User: What surface does this minibinder cover on its target, a PCMD domain-containing protein from Bacteroides?

Target: MFYYCNCKSLYRTHVKLLKGVYKYKAGTNYIDGSVKPAQEGLNIIDECSIAAVLYEAKDAAGKDVTLTGVDINTSEYRVAEARLKDGTDKDEWTTFELAFEYLPEKSYDSTKEYKLAIICSSSKEGDKFKGAANSTLIVDELEVIGE

Starting binder: MKKILFQNSNEKFYSIIIQKNSEKSKEIFDKDTEIYVFDSGTKKFIKAKSWEFVDGELKLKLEDQ

Predicted starting complex, target first:
């Protein structure tokens, strides 16, 4: 029986899939809160967002990197993502199996440490202050599959 | 069962970031996992003070701002 007892900060999980099940129902009053006063009743059907982002855990100086909602979609430390392409209504439990895809000029580096962020939103433009009241997302059985 | 429910209010849109900070476990929800919530009303990502599953549903306690 072989075991490995000394890992020098190497992240060994090579992520492949984000899996789970979900239901979604868009609300009926789409609001653009990015303007003053907020515009309501827009003729837009809301959508959910489900994604995962793999990113480097350390900067060049070895200092810890933690991405937040401010930089999770833009940071240079991101290397791969898995993202739901169709966030429209799902009245029944719907399986998702989302492949991680490496970003341009990025690849897995076995000498680096990584972190994983999973992002779920009932309104895909919610961070831009846009979405429908009462939009409802339910996610269950979240799983990340690696090698 | 580890269910997560998100429902917008009339004026607030929510999203969640589940941050897995450790390679020591393959579980998404382990002791080193951090959870952040975006509340469009406050326009801030707020780190949850704690989280737990109660009857299979995720419950958060948010830090005061």

Expert: It covers the target's strands around Leu116 to Ser121 and Thr136 to Asp140, pairing its first two strands with them, and the loop in between. All structures and binding outcomes here are computed, not measured.

User: Binder Asn10 grazes target Ile31 and Ala133, and binder Ile18 pairs backbones with target Ile118. Would binding be better or worse after asparagine 10 to tyrosine plus isoleucine 18 to tryptophan?

Expert: Worse, the prediction says. Tyr10 contacts target Ile31 and Glu40, and Trp18 lies against target Ile118 and Cys120. These added contacts don't explain the loss.

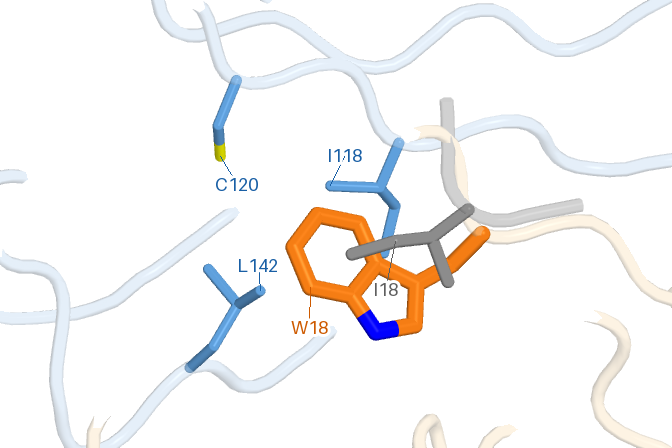
Isoleucine 18 to tryptophan, old side chain gray and new orange, with target Ile118, Cys120 and Leu142 in blue. The close-ups each come from a single predicted structure, whose polar contacts are dashed; the discussion ignores those that don't recur across predictions.

User: Loop residue Asn8 hydrogen-bonds to target Ser122, Ser123 and Ala132. Is asparagine 8 to phenylalanine a gain-of-binding mutation?

Expert: No, it is predicted to lose binding. No reliable pose emerges, plausibly because a bulky ring cannot replace the amide's hydrogen bonds.

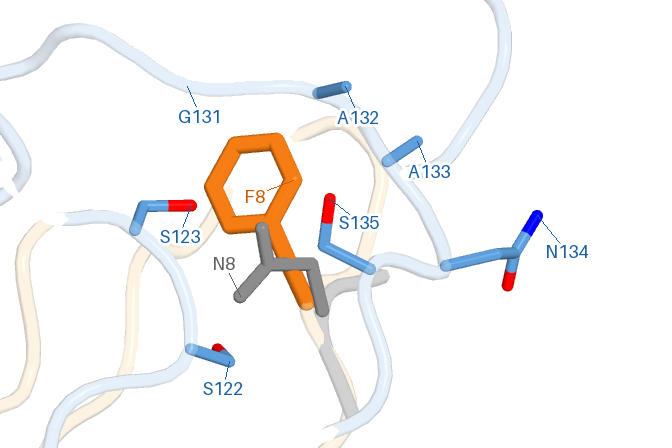
Asparagine 8 to phenylalanine, with target Ser122, Ser123 and Ala132.

User: Phe6, in the first strand, rests on target Cys120 and Leu137. Does phenylalanine 6 to tryptophan enhance binding?

Expert: No, modelled binding is essentially unaltered. Trp6 touches target Ser121 and Leu137 and keeps the backbone pairing, which may matter more than ring size.

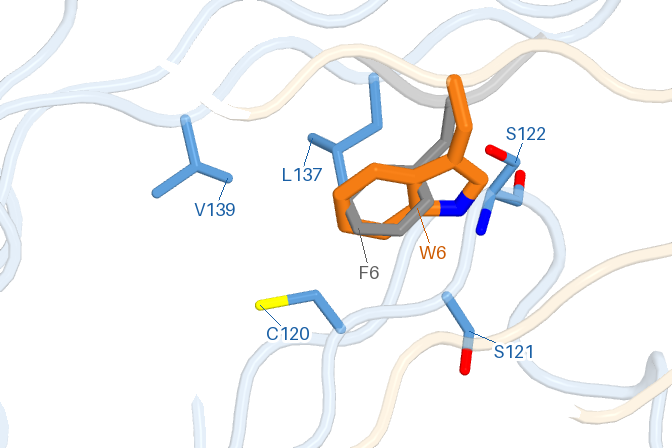
Phenylalanine 6 to tryptophan, with target Cys120, Ser121 and Leu137.

User: Ile17, in the second strand, touches target Ile119, while binder Lys59 has no lasting contact. How would binding fare after phenylalanine 6 to leucine, isoleucine 17 to proline and lysine 59 to valine?

Expert: Far worse by prediction, with no dependable pose. Proline may distort the pairing strand, though its effect isn't isolated.

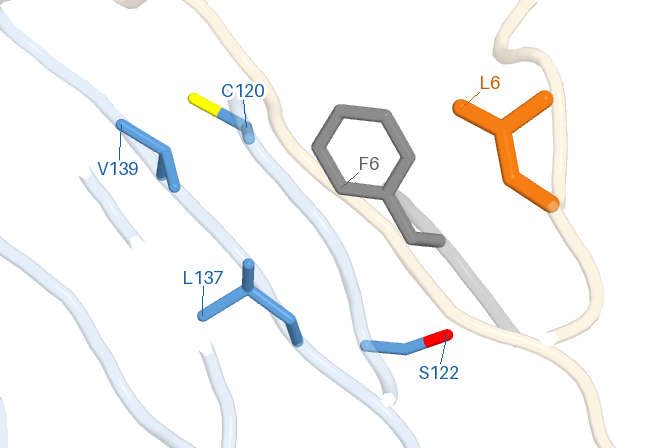
Phenylalanine 6 to leucine, laid onto the earlier design's pose, with target Cys120 and Leu137.

User: Loop residue Phe13 covers target Gly126 and Phe129 to Gly131, and binder Lys20 leans on target Leu116. Does phenylalanine 13 to leucine with lysine 20 to leucine gain binding?

Expert: No, the model suggests it probably loses binding. The pose shifts, Leu13 leaves target Gly126, and Leu20 keeps only its backbone pairing. Leucine may lack the reach.

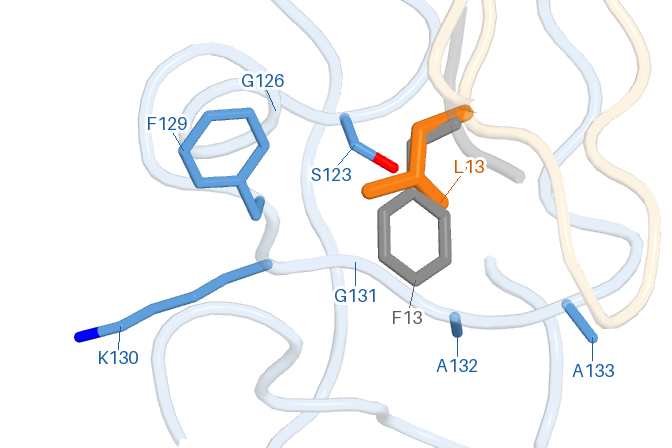
Phenylalanine 13 to leucine, with target Gly126, Phe129 and Lys130.

User: Returning to Asn8 and its bonds to the target's loop, is binding enhanced by asparagine 8 to glutamine?

Expert: No, predicted binding is probably diminished. Gln8 still bonds to target Ser122 but loses Ser123 and Ala132, suggesting that the longer amide fits poorly.

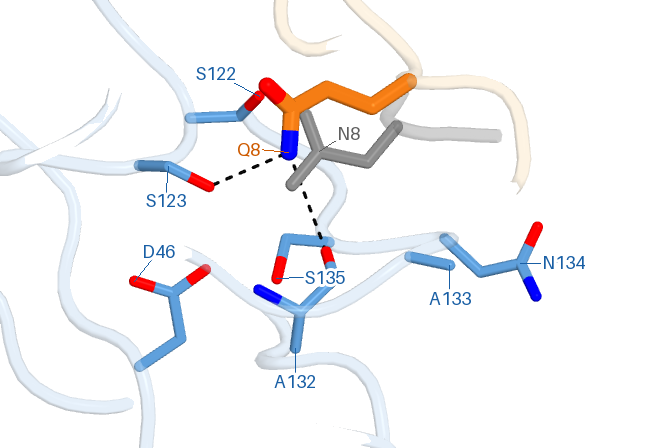
Asparagine 8 to glutamine, with target Ser122, Ser123 and Ala132.

User: Lys2, near the binder's N-terminus, bonds through its backbone to target Asp140. Would binding be better or worse after lysine 2 to arginine?

Expert: Neither, it is expected to be similar. Arg2 preserves both bond and charge, which likely explains why.

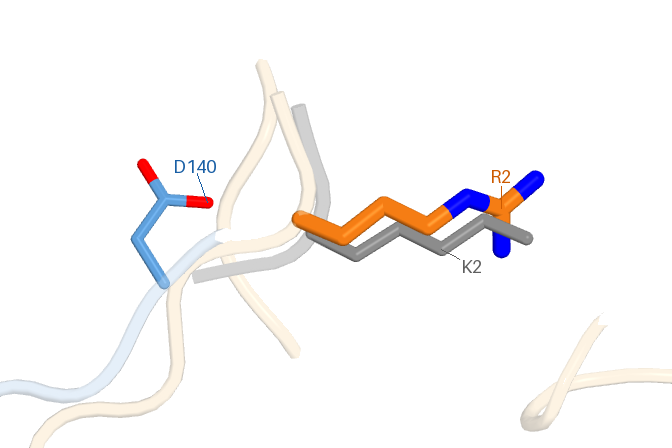
Lysine 2 to arginine, with target Asp140.

User: Ile4, in the first strand, pairs with target Val139. Should isoleucine 4 to valine count as a gain?

Expert: No, the computed effect is neutral. Val4 pairs the same way, presumably because both beta-branched residues suit strands.

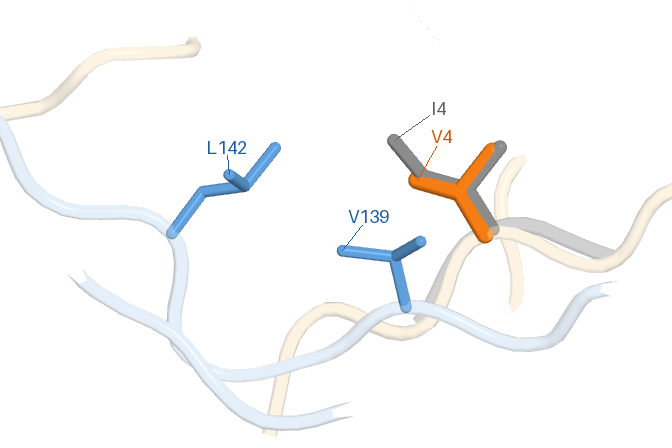
Isoleucine 4 to valine, with target Val139 and Leu142.

User: Ser40, in a binder loop, brushes target Gly126 and Phe129. Is binding enhanced by serine 40 to proline?

Expert: Yes, predicted binding is enhanced, and this mutant replaces the start as the best design so far. Pro40 settles against target Phe129. Its ring may offer a nonpolar face while stiffening the loop.

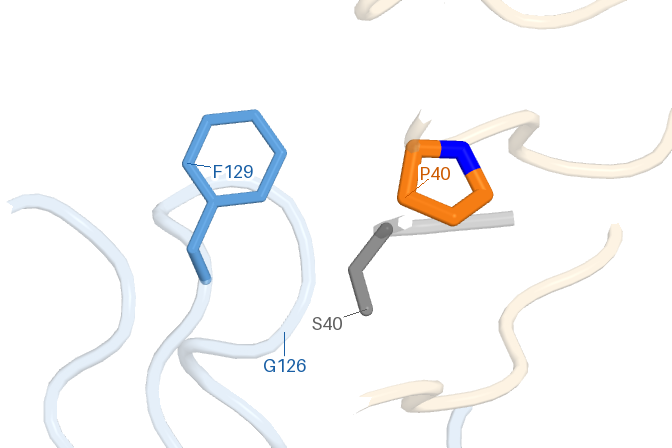
Serine 40 to proline, with target Gly126 and Phe129.

User: In that design's strands, Leu5 touches target Ile138, Phe6 target Cys120 and Leu137, and Phe45 target Thr68. Would it bind better or worse after leucine 5 to arginine, phenylalanine 6 to valine and phenylalanine 45 to tyrosine?

Expert: Better, by prediction, so all three carry forward. Arg5 spans target Thr136 and Ile138, Val6 meets target Ser122 while staying paired, and Tyr45 covers target Thr68 and Gly69. Wider coverage or valine's preference for strands may help, but no single mutation can be credited.

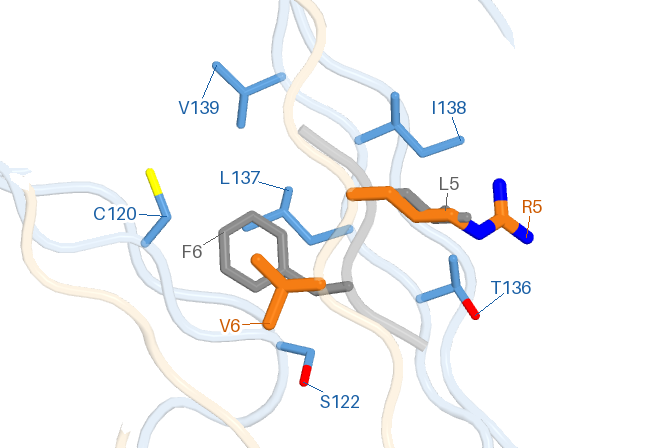
Phenylalanine 6 to valine and leucine 5 to arginine, with target Ser122, Thr136 and Ile138.

User: Lys20 ends the second strand against target Leu116. Is lysine 20 to tyrosine a gain-of-binding mutation?

Expert: No, it is modelled as neutral against the best design so far. Tyr20 retains target Leu116 and reaches Val144, which apparently adds little.

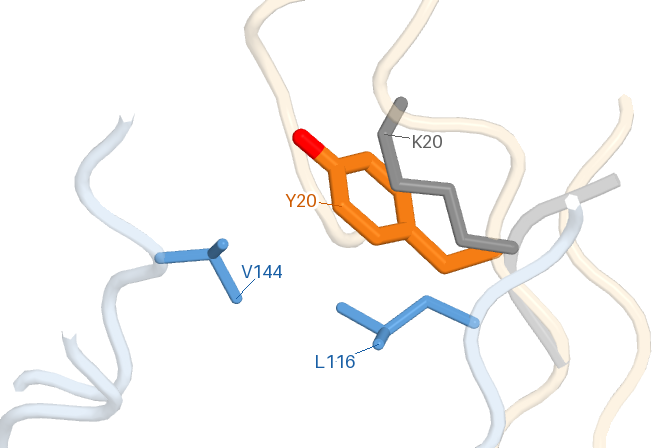
Lysine 20 to tyrosine, with target Leu116 and Val144.

User: Phe13 now spreads across the target's loop and Ile31, while binder Ile16 and Ile18 pair with target Cys120 and Ile118. Do phenylalanine 13 to glutamine, isoleucine 16 to valine and isoleucine 18 to leucine enhance binding?

Expert: No, computed binding is essentially unaltered. Gln13 retains much of the loop contact, and Val16 and Leu18 stay paired, which seems sufficient.

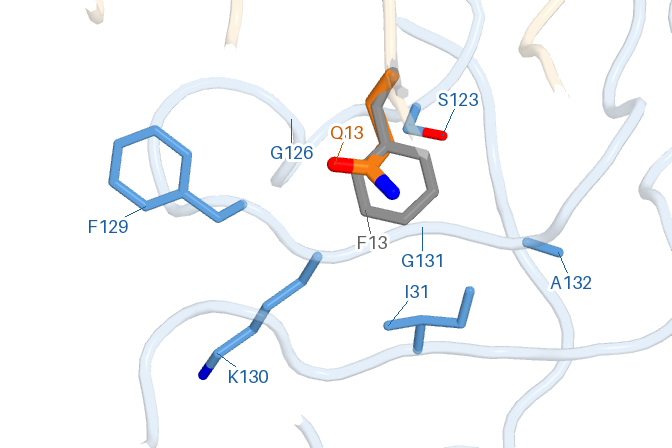
Phenylalanine 13 to glutamine, with target Ser123, Gly126 and Lys130.

User: Ile18 pairs with target Ile118, and third-strand Tyr36 touches target Thr68. Would binding be better or worse after isoleucine 18 to tyrosine plus tyrosine 36 to leucine?

Expert: Far worse, according to the prediction. Tyr18 presses on target Ile118, Leu36 has no stable contact, and binder Arg5 leaves target Ile138. Both mutants with an aromatic residue at 18 fare poorly, hinting at crowding, but neither isolates it.

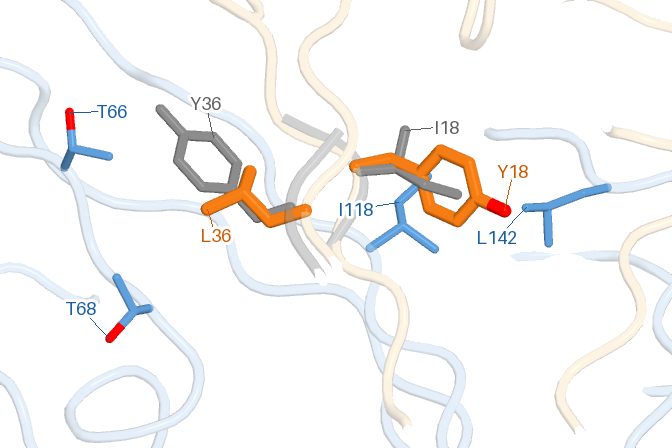
Isoleucine 18 to tyrosine and tyrosine 36 to leucine, with target Thr68 and Ile118.

User: Loop residue Glu11 sits near the like-charged target Glu40, Lys20 on target Leu116, and Tyr45 on target Thr68 and Gly69. Is there a gain from glutamate 11 to leucine, lysine 20 to glutamate and tyrosine 45 to isoleucine?

Expert: No, this mutant is predicted to lose binding. Leu11 finds target Ile31 and Phe129, and Ile45 trades target Gly69 for Val70. Glu20 keeps only its backbone bond to target Leu116, as Leu20 does, so lost packing there may contribute.

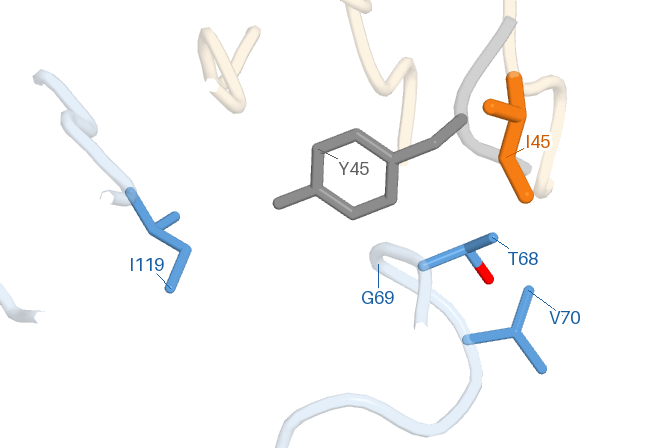
Tyrosine 45 to isoleucine, with target Thr68, Gly69 and Val70.

User: In the binder's loops, Asn10 skims target Ile31, Ala133 and Asn134, and Lys26 has no persistent contact. Does asparagine 10 to proline with lysine 26 to asparagine enhance binding?

Expert: Yes, modelled binding is enhanced, and both are kept. Pro10 skims the same residues and Asn26 just reaches target Val144, so their contacts explain little. Loop stiffening might contribute, as might a new bond from binder Glu23 to the backbone of target Tyr114.

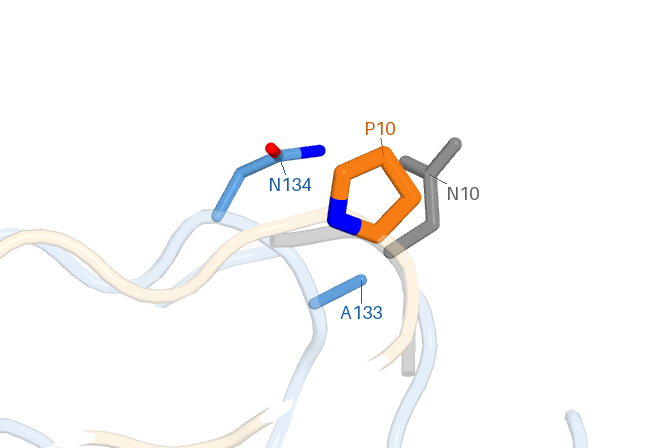
Asparagine 10 to proline, with target Ala133 and Asn134.

User: Second-strand Ser15 hydrogen-bonds to target Ser121, and loop residue Glu23 contacts target Arg12 and Tyr114. Would binding be better or worse after serine 15 to threonine plus glutamate 23 to phenylalanine?

Expert: Neither, predicted binding is similar. Thr15 keeps its bond. Phe23 covers a wider patch, including target Val15, Leu54 and Leu116, but loses the bond to Tyr114, perhaps an even trade.

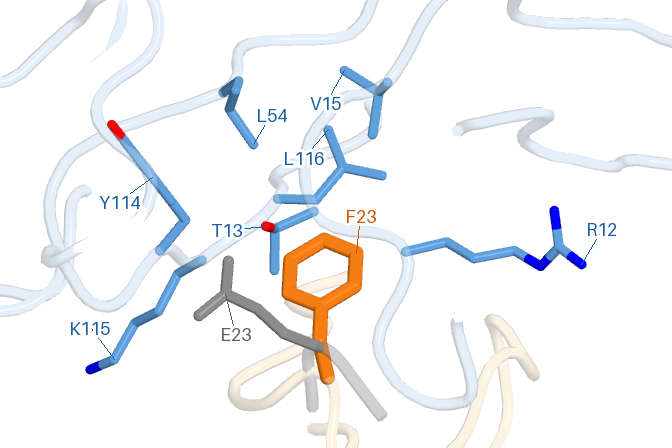
Glutamate 23 to phenylalanine, with target Arg12, Leu54 and Tyr114.

User: Which design is best overall?

Expert: The one carrying Arg5, Val6, Pro10, Asn26, Pro40 and Tyr45, predicted to bind far better than the start: MKKIRVQNSPEKFYSIIIQKNSEKSNEIFDKDTEIYVFDPGTKKYIKAKSWEFVDGELKLKLEDQ

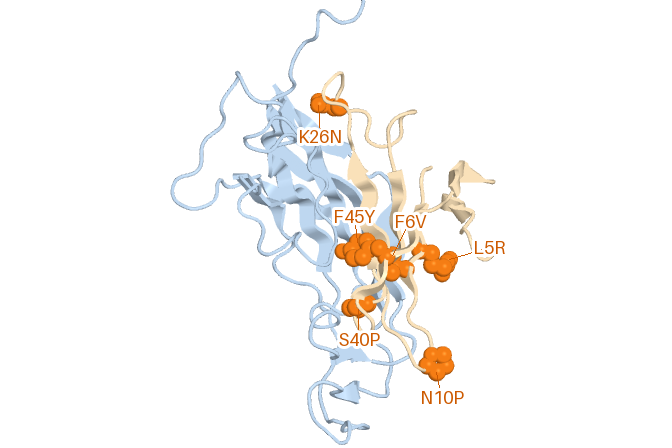
The final complex, target pale blue and binder pale orange, with side chains that differ from the start as orange spheres.

User: What does this target want from a binder?

Expert: The predictions favor backbone pairing through binder positions 4, 6, 16, 18 and 20, with Asn8 hydrogen-bonding into the target's loop. Isoleucine or valine suits 4 and 16, valine or an aromatic suits 6, and isoleucine or leucine suits 18. Lysine or tyrosine at 20 can cover target Leu116, and phenylalanine or glutamine at 13 can cover the loop.

They also favor proline at 40, the only gain traced to a single mutation. Arg5, Val6 and Tyr45 help as a group, and Pro10 and Asn26 as a pair. They argue against replacing Asn8 and, less certainly because those mutants carry other changes, against proline at 17, aromatics at 18, and leucine or glutamate at 20.